# Binding the strand edge and C-terminal face of a *Belliella* nucleotidyltransferase: a design review

## The starting design and how it sits

The target is a nucleotidyltransferase family protein from *Belliella*, possibly one domain of a longer chain. Proteins of this family transfer nucleotide groups onto a substrate. The binder is a 92-residue helical minibinder.

Target sequence: MKITKKNIEKIKKVFEGAPVDRAFIFGSYARGDADKNSDIDILVELNYNQHIGLGIIKLKNDLEEILKKPVDLLTSNSISKHLLPFIDSDKQMIYER

Starting binder sequence: MKKKKKISEETYKKMREINKIFMKALSDAYTKFKEAKKKGETFDEEEEESKMRAAVKKIVENSDDPEIMKELAEERIKDFVEFLEELQELKQ

In silico complex, binder last:
């Protein structure tokens, strides 16, 4: 199961209103092997250097509302270096600027 | 012999679980902060921190890669404490 083009367009509109420079889908939805129980895995690059903030909570909630599915949201400035090889191997950019 | 060592899939999943606990902790703390503010009650930062620490501790204790898991857990706890400090600033 892959994310639809319609849902990608919805995600882009959420990011346009958020402090996000780039965003990537990764994991099962990026590989195409997701099922009904799979979270949608999204990595975002924020346009500020904070590791956390209210903006991240709002962004996660907005994405889940529009997609009607759980979203596992990670930020590039707080992600562990040990996760990068796994995420980089299957990530696909879905938004820039 | 050269071996390229990568964390196991099990460790990867546990690290993802810690990040999920972290995101839930952020959301729960913000919700409790808003409820306390609406009711005119104090927000208990120390209880929220203690709950976050307990939750990540369980994941770390069950890990085959304790040094990597401890490192991630401490980074997430530090980030969570910083978030709690941000919430306090909203109470001005």

Everything said here about structure and binding is computed; none of it is an experimental finding.

Helix 1 of the binder carries most of the modelled interface. Near its start, Tyr12 and Met15 lie against target residues His82, Leu83 and Phe86, joined by Lys6 and Ile7 from the preceding loop. In the middle, Arg16 forms salt bridges with target Asp41 and Asp72, and Lys20 forms one with target Asp39. Further along, Phe22, Met23, Leu26 and Tyr30 cover a greasy stretch of the target from Ile52 to Lys60. Helix 3 adds a second strip: Ile68 against His82, Arg76 bonded to the backbone of Ser78, and Phe83 over Gly53, Leu54 and Ile57. This design is the first baseline.

## The charged centre of helix 1

In the Arg16Gln/Glu71Asp variant, the interaction with the target is predicted to be greatly weakened. The starting design stays the baseline. Arg16 of the binder holds target Asp41 and Asp72 through salt bridges and also rests on target Phe26. Gln16 keeps only a hydrogen bond to Asp41. On helix 3, Asp71 gains a hydrogen bond to target His82, where Glu71 makes only slight contact. The likely reason for the loss is the missing positive charge opposite two acidic target residues, though the two changes are not separated.

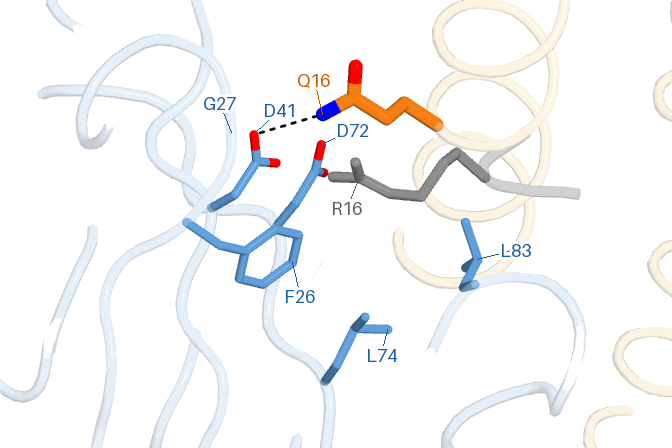
Close-up of Arg16Gln, with the old side chain in gray, the new one in orange, and target residues Phe26, Asp41, Asp72 and Leu74 among those in blue. Only one of the repeated predictions is pictured each time, with dashes for its possible hydrogen bonds; some don't hold up in repeat predictions, and the text doesn't count them.

## The loop and the aromatic start of helix 1

For Lys6His/Ile7Pro/Tyr30Leu, the predicted outcome is a loss of affinity, and the baseline is unchanged. Lys6 lies against target Phe86, but His6 has no lasting contact. Ile7 touches both His82 and Phe86 of the target, while Pro7 keeps only Phe86. At the other end of helix 1, Leu30 still covers target Leu54 and adds Ile57. The thinner cover over Phe86 and His82 probably matters, but no single change can be blamed.

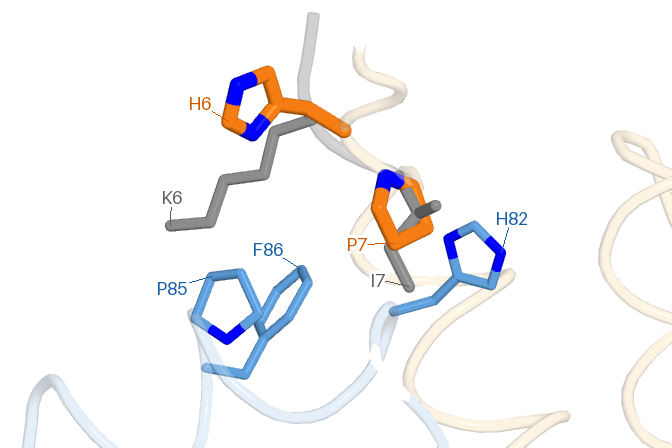
Close-up of Ile7Pro and Lys6His beside target residues His82, Pro85 and Phe86.

The effect of Tyr12Phe/Phe22Met on target engagement is predicted to be a reduction relative to the baseline, which therefore stands. Phe12 keeps the contacts of Tyr12 with target Leu83 and Phe86, and Met22 keeps that of Phe22 with target Ile52. Asn19 even gains a side-chain hydrogen bond to the backbone of target Leu73, while Arg16 loses its contact with target Phe26. These contacts do not clearly explain the result. What is certain is that Phe12 lacks the tyrosine hydroxyl and Met22 lacks an aromatic ring.

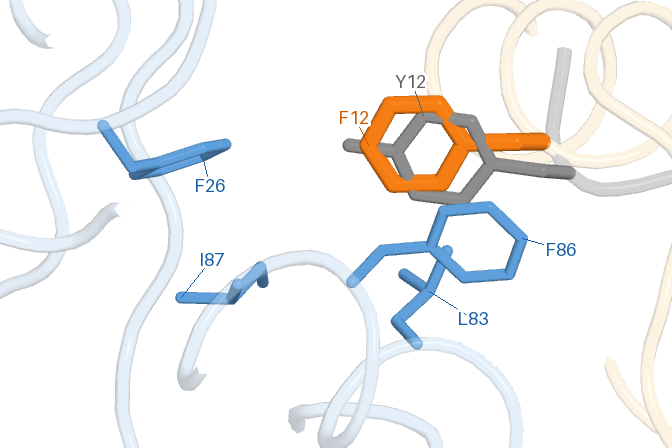
Close-up of Tyr12Phe with target residues Phe26, Leu83, Phe86 and Ile87.

## Helix 3 and the Asn77–Ser80 stretch

Met23Val/Leu72Tyr/Asp79Glu in the binder strengthens predicted binding to the target, and all three changes are carried forward into a new baseline. Val23 keeps the contacts of Met23 with target Ile56 and Lys60. Leu72 has no steady target contact, whereas Tyr72 bonds through its side chain to the backbone of target Ser78 and lies against Ser80. Asp79 rests on target His51; Glu79 instead forms a hydrogen bond to target Asn77. A plausible reason for the gain is that helix 3 now offers more polar groups to a polar part of the target, but the three changes arrive together and share the credit.

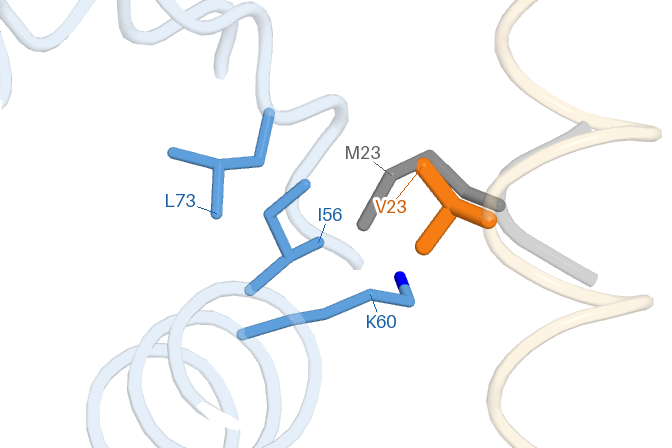
Close-up of Met23Val with target residues Ile56, Lys60 and Leu73.

In the Ile7Ser/Ser27Pro/Tyr72Ile variant, the interaction with the target is predicted to be weakened, so the baseline keeps its residues. Ser7 loses the contacts of Ile7 with target His82 and Phe86. Ile72 still touches target Ser80 but cannot make the side-chain hydrogen bond of Tyr72 to the Ser78 backbone. Pro27 settles more firmly on target Ile57 than Ser27 does. Other hydrogen bonds appear along helix 3, including one from Glu86 to the backbone of target His51, yet they do not make up the difference. Losing greasy contact at position 7 and a polar group at position 72 may both contribute.

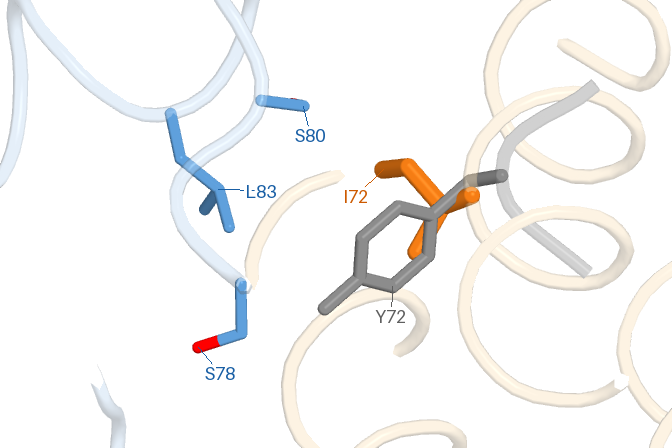
Close-up of Tyr72Ile with target residues Ser78, Ser80 and Leu83.

## Tyr12, Arg16 and the rest of the helix 1 face

For Tyr12Leu/Arg16Lys, the predicted outcome is again a loss of affinity, and neither change is kept. Lys16 preserves the positive charge but pairs only with target Asp41, giving up Asp72 as well as the contacts of Arg16 with Phe26 and Leu74. Leu12 holds target Phe86 and picks up Ile87, but leaves Leu83. Charge alone may not be enough at position 16, where the larger arginine engages both acids; the share due to Leu12 is unknown.

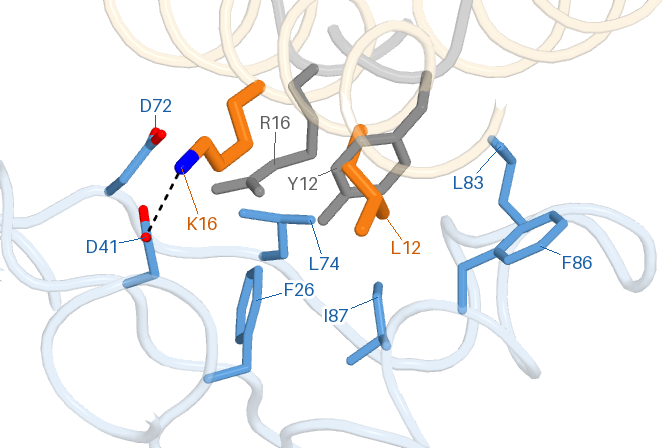
Close-up of Arg16Lys and Tyr12Leu with target residues Phe26, Asp41, Asp72, Leu83 and Phe86.

The effect of Val23Leu/Glu47Lys/Ile68Val on target engagement is predicted to be comparable to the baseline, which is retained. Leu23 keeps target Lys60 and exchanges Ile56 for Leu73. Val68 still lies against target His82, as Ile68 does. Position 47, on helix 2, has no steady target contact with either residue. The swaps at 23 and 68 replace one greasy side chain with another of similar size, which probably explains the small effect.

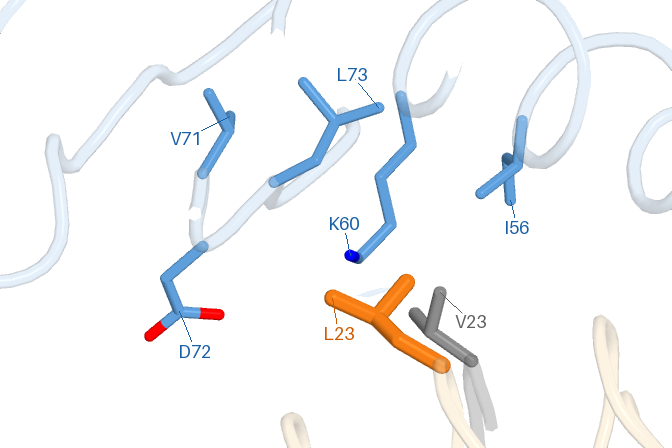
Close-up of Val23Leu with target residues Ile56, Lys60, Asp72 and Leu73.

Tyr12Phe/Phe22His/Glu79Lys in the binder weakens predicted binding to the target, leaving the baseline as it is. Phe12 keeps target Leu83 and Phe86 and adds Ile87. His22 loses even the light touch of Phe22 on target Ile56. Lys79 gives up the hydrogen bond of Glu79 to target Asn77, and Tyr72 nearby loses its bond to the Ser78 backbone. The disturbed polar contacts on helix 3 are a likely part of the loss, with the individual shares unresolved.

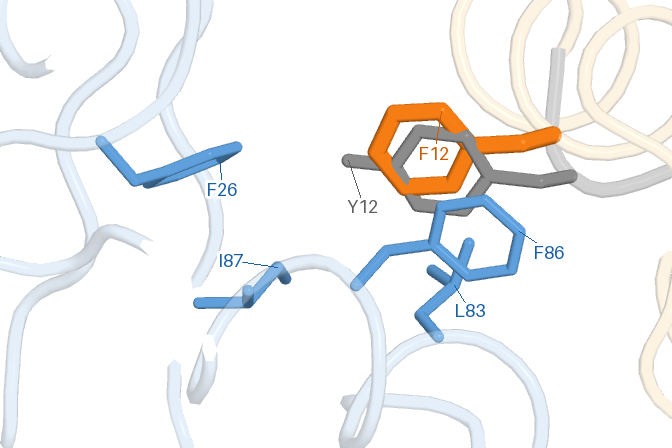
Close-up of Tyr12Phe in this variant, with target residues Phe26, Leu83, Phe86 and Ile87.

In the Tyr12Trp/Arg16Tyr/Arg76Glu variant, the interaction with the target is predicted to be greatly weakened, and nothing is carried forward. Trp12 leaves target Leu83 and Phe86 for Leu84 and Ile87. Tyr16 still covers Phe26 and Leu74 and bonds to Asp41, but both salt bridges of Arg16 are gone. Glu76 keeps a hydrogen bond to target Asn77 while losing contact with Ser78. Lys20 also drops its salt bridge with target Asp39. Removing two positive charges from a binder that faces several target acids is the simplest explanation.

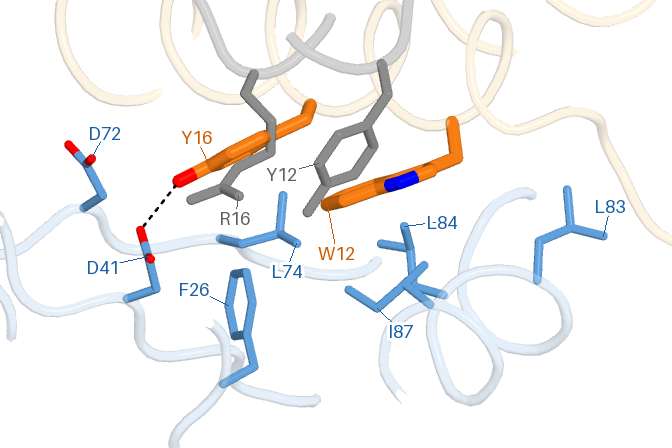
Close-up of Arg16Tyr and Tyr12Trp with target residues Phe26, Asp41, Asp72, Leu83, Leu84 and Ile87.

## The edges of the interface

For Met1Arg/Ser27Asp, the predicted outcome is no real change in affinity, and the baseline stays. Position 1 has no steady target contact before or after. Ser27 only grazes target Ile57, and Asp27 rests on it more fully. The site probably lies far enough to the side that a small polar or charged residue costs little.

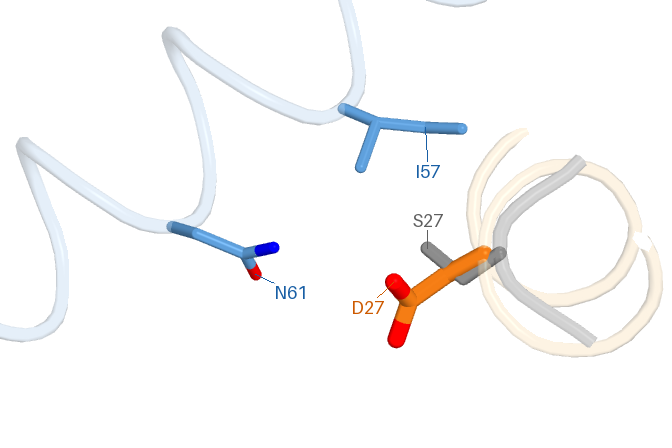
Close-up of Ser27Asp with target residues Ile57 and Asn61.

The effect of Val23Leu/Glu79Asp on target engagement is likewise predicted to be comparable to the baseline, which is kept. Leu23 holds target Lys60 and reaches Leu73 and Asp72 in place of Ile56. Asp79, the residue of the starting design, loses the hydrogen bond of Glu79 to target Asn77 and merely brushes Ser78. Tyr72 gives up its bond to the Ser78 backbone while Arg76 gains one there, an exchange that may help explain why the balance holds.

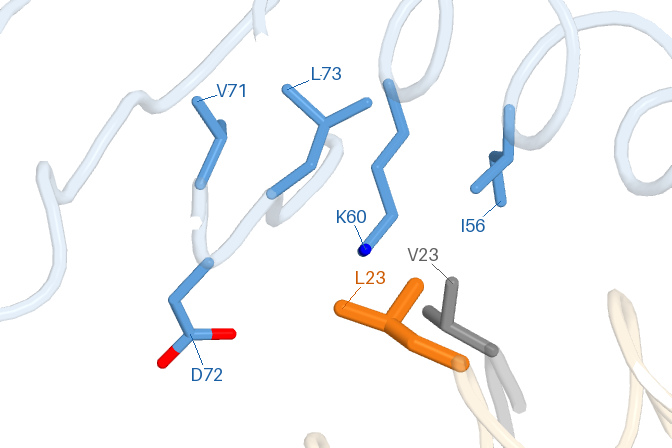
Close-up of Val23Leu in this variant, with target residues Ile56, Lys60, Asp72 and Leu73.

## Helix 1 from its centre outward

Arg16Pro/Asn19Ser/Tyr72Phe in the binder greatly weakens predicted binding to the target, and the baseline is untouched. In the baseline, Arg16 pairs with target Asp41 and Asp72, Asn19 bonds to the Leu73 backbone, and Tyr72 bonds to the Ser78 backbone. For the variant, the model settles on no dependable arrangement, so its new contacts cannot be read. Proline is a poor fit inside a helix, which offers a likely reason, alongside the lost arginine charge.

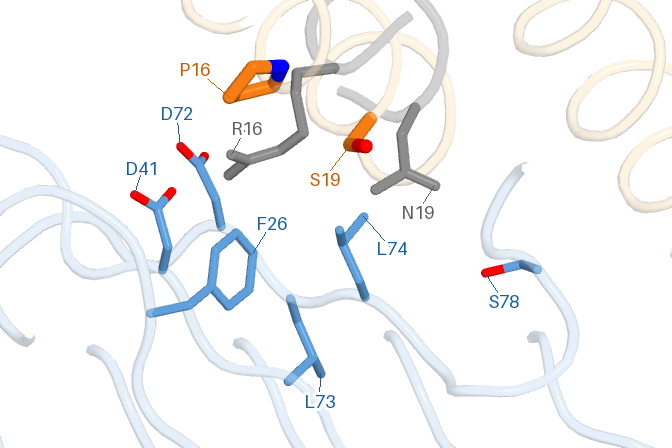
Close-up of Arg16Pro and Asn19Ser with target residues Asp41, Asp72, Leu73, Leu74 and Ser78.

In the Met1Leu/Ile68Val variant, the interaction with the target is predicted to be preserved, with no reason to replace the baseline. Leu1, like Met1, has no steady target contact. Val68 lies against target His82 just as Ile68 does. Both are exchanges between greasy residues, and the slightly smaller valine seems to suffice.

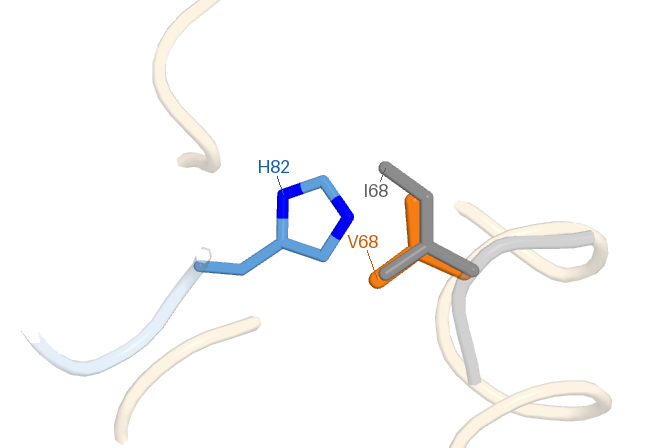
Close-up of Ile68Val with target residue His82.

For Phe22Tyr/Glu86Gln, the predicted outcome is a gain of affinity, and both changes join the baseline. Phe22 barely reaches target Ile56; Tyr22 lies firmly on it and adds a hydrogen bond to target Asn77. Gln86 still brushes target His51, as Glu86 does, but loses its slight touch on Ile52. Tyr12 also gains contact with target Ile87, and Arg76 a hydrogen bond to Ser78. Tyrosine plausibly suits position 22 because it combines an aromatic ring with a polar group, though Gln86 is not tested apart from it.

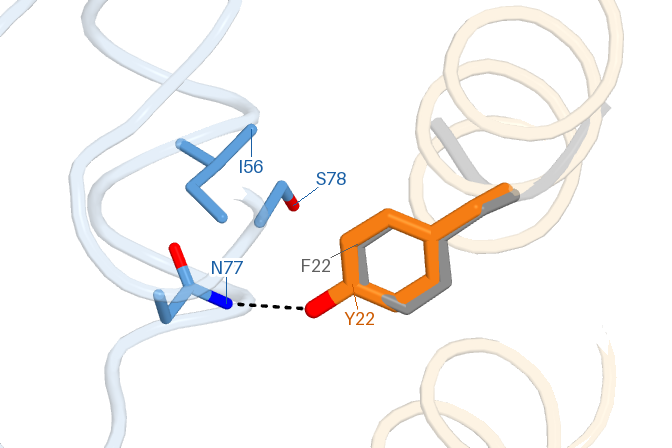
Close-up of Phe22Tyr with target residues Ile56, Asn77 and Ser78.

The effect of Lys6Phe/Arg16Met/Asn19Asp on target engagement is predicted to be a large reduction relative to the baseline, which holds. Phe6 moves from target Phe86 to Pro85. Met16 covers Phe26 and Leu74 but has no salt bridge to Asp41 or Asp72. Asp19 keeps Leu74 yet loses the hydrogen bonds of Asn19 to the Leu73 backbone and to Ser78. Tyr22 also loses its contacts with Ile56 and Asn77. Replacing a positive charge with a neutral side chain, and adding a negative one nearby, probably works against the acidic target surface.

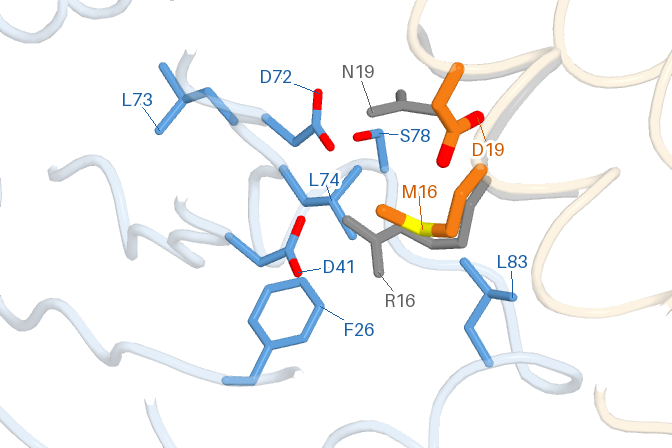
Close-up of Arg16Met and Asn19Asp with target residues Asp41, Asp72, Leu73, Leu74 and Ser78.

Ser27Ala/Ser63Ala in the binder leaves predicted binding to the target as it is, and neither change is adopted. Ala27 grazes target Ile57 exactly as Ser27 does, and position 63 has no steady target contact in either form. With so little contact at stake, a small effect is unsurprising.

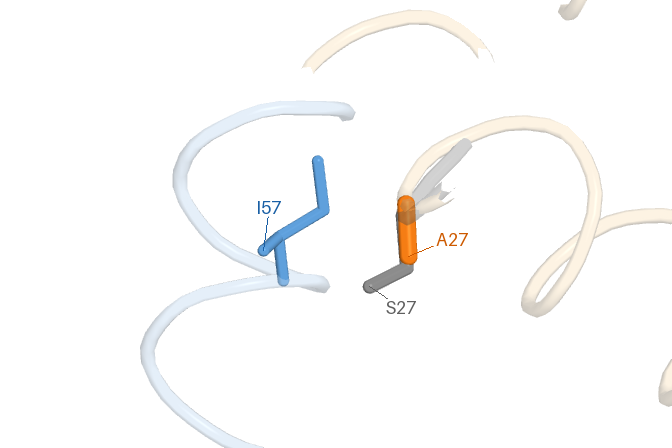
Close-up of Ser27Ala with target residue Ile57.

## The resulting design

The best design is the baseline carrying Phe22Tyr, Met23Val, Leu72Tyr, Asp79Glu and Glu86Gln. It is predicted to bind far better than the starting design, and its modelled interface is confident.

Best binder sequence: MKKKKKISEETYKKMREINKIYVKALSDAYTKFKEAKKKGETFDEEEEESKMRAAVKKIVENSDDPEIMKEYAEERIKEFVEFLEQLQELKQ

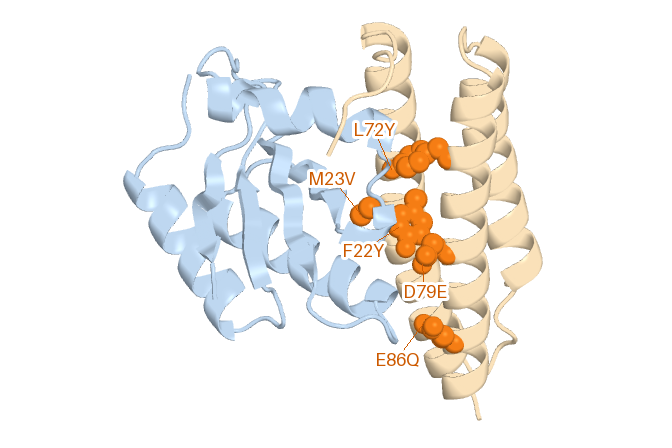
The whole complex, with the target in pale blue, the binder in pale orange, and the side chains that differ from the starting design as orange spheres.

## What this target wants from a binder

The predictions favor a long positive side chain at position 16, facing target Asp41 and Asp72. Glutamine, lysine, tyrosine, proline and methionine all appear there in losing variants, always with other changes. Arginine is the safest choice. Next to it, keep Asn19, which bonds to the Leu73 backbone; serine and aspartate fare badly there, but only alongside a lost Arg16.

Keep Tyr12 against target Leu83 and Phe86. Phenylalanine, leucine and tryptophan all accompany losses, though never alone, and the contacts do not show why phenylalanine falls short. Position 7 favors a greasy residue such as isoleucine, since proline and serine both appear in weaker variants. Lys6 is best left alone on similar, unseparated evidence.

Near target Asn77 to Ser80, side chains that combine bulk with a polar group look useful. Tyr22 and Tyr72 both arrive in improved variants, and variants that replace Tyr72 do worse, but neither tyrosine is isolated. Avoid lysine at 79; aspartate and glutamate seem nearly interchangeable there.

Positions 23 and 68 need only a medium-sized greasy residue: valine or leucine at 23, isoleucine or valine at 68. Position 27 accepts serine, alanine or aspartate, while proline there occurs only in a weaker variant. These tolerant sites are good places to adjust other properties. Met15, Lys20, Leu26 and Phe83 make steady modelled contacts but are never varied, so their importance remains open.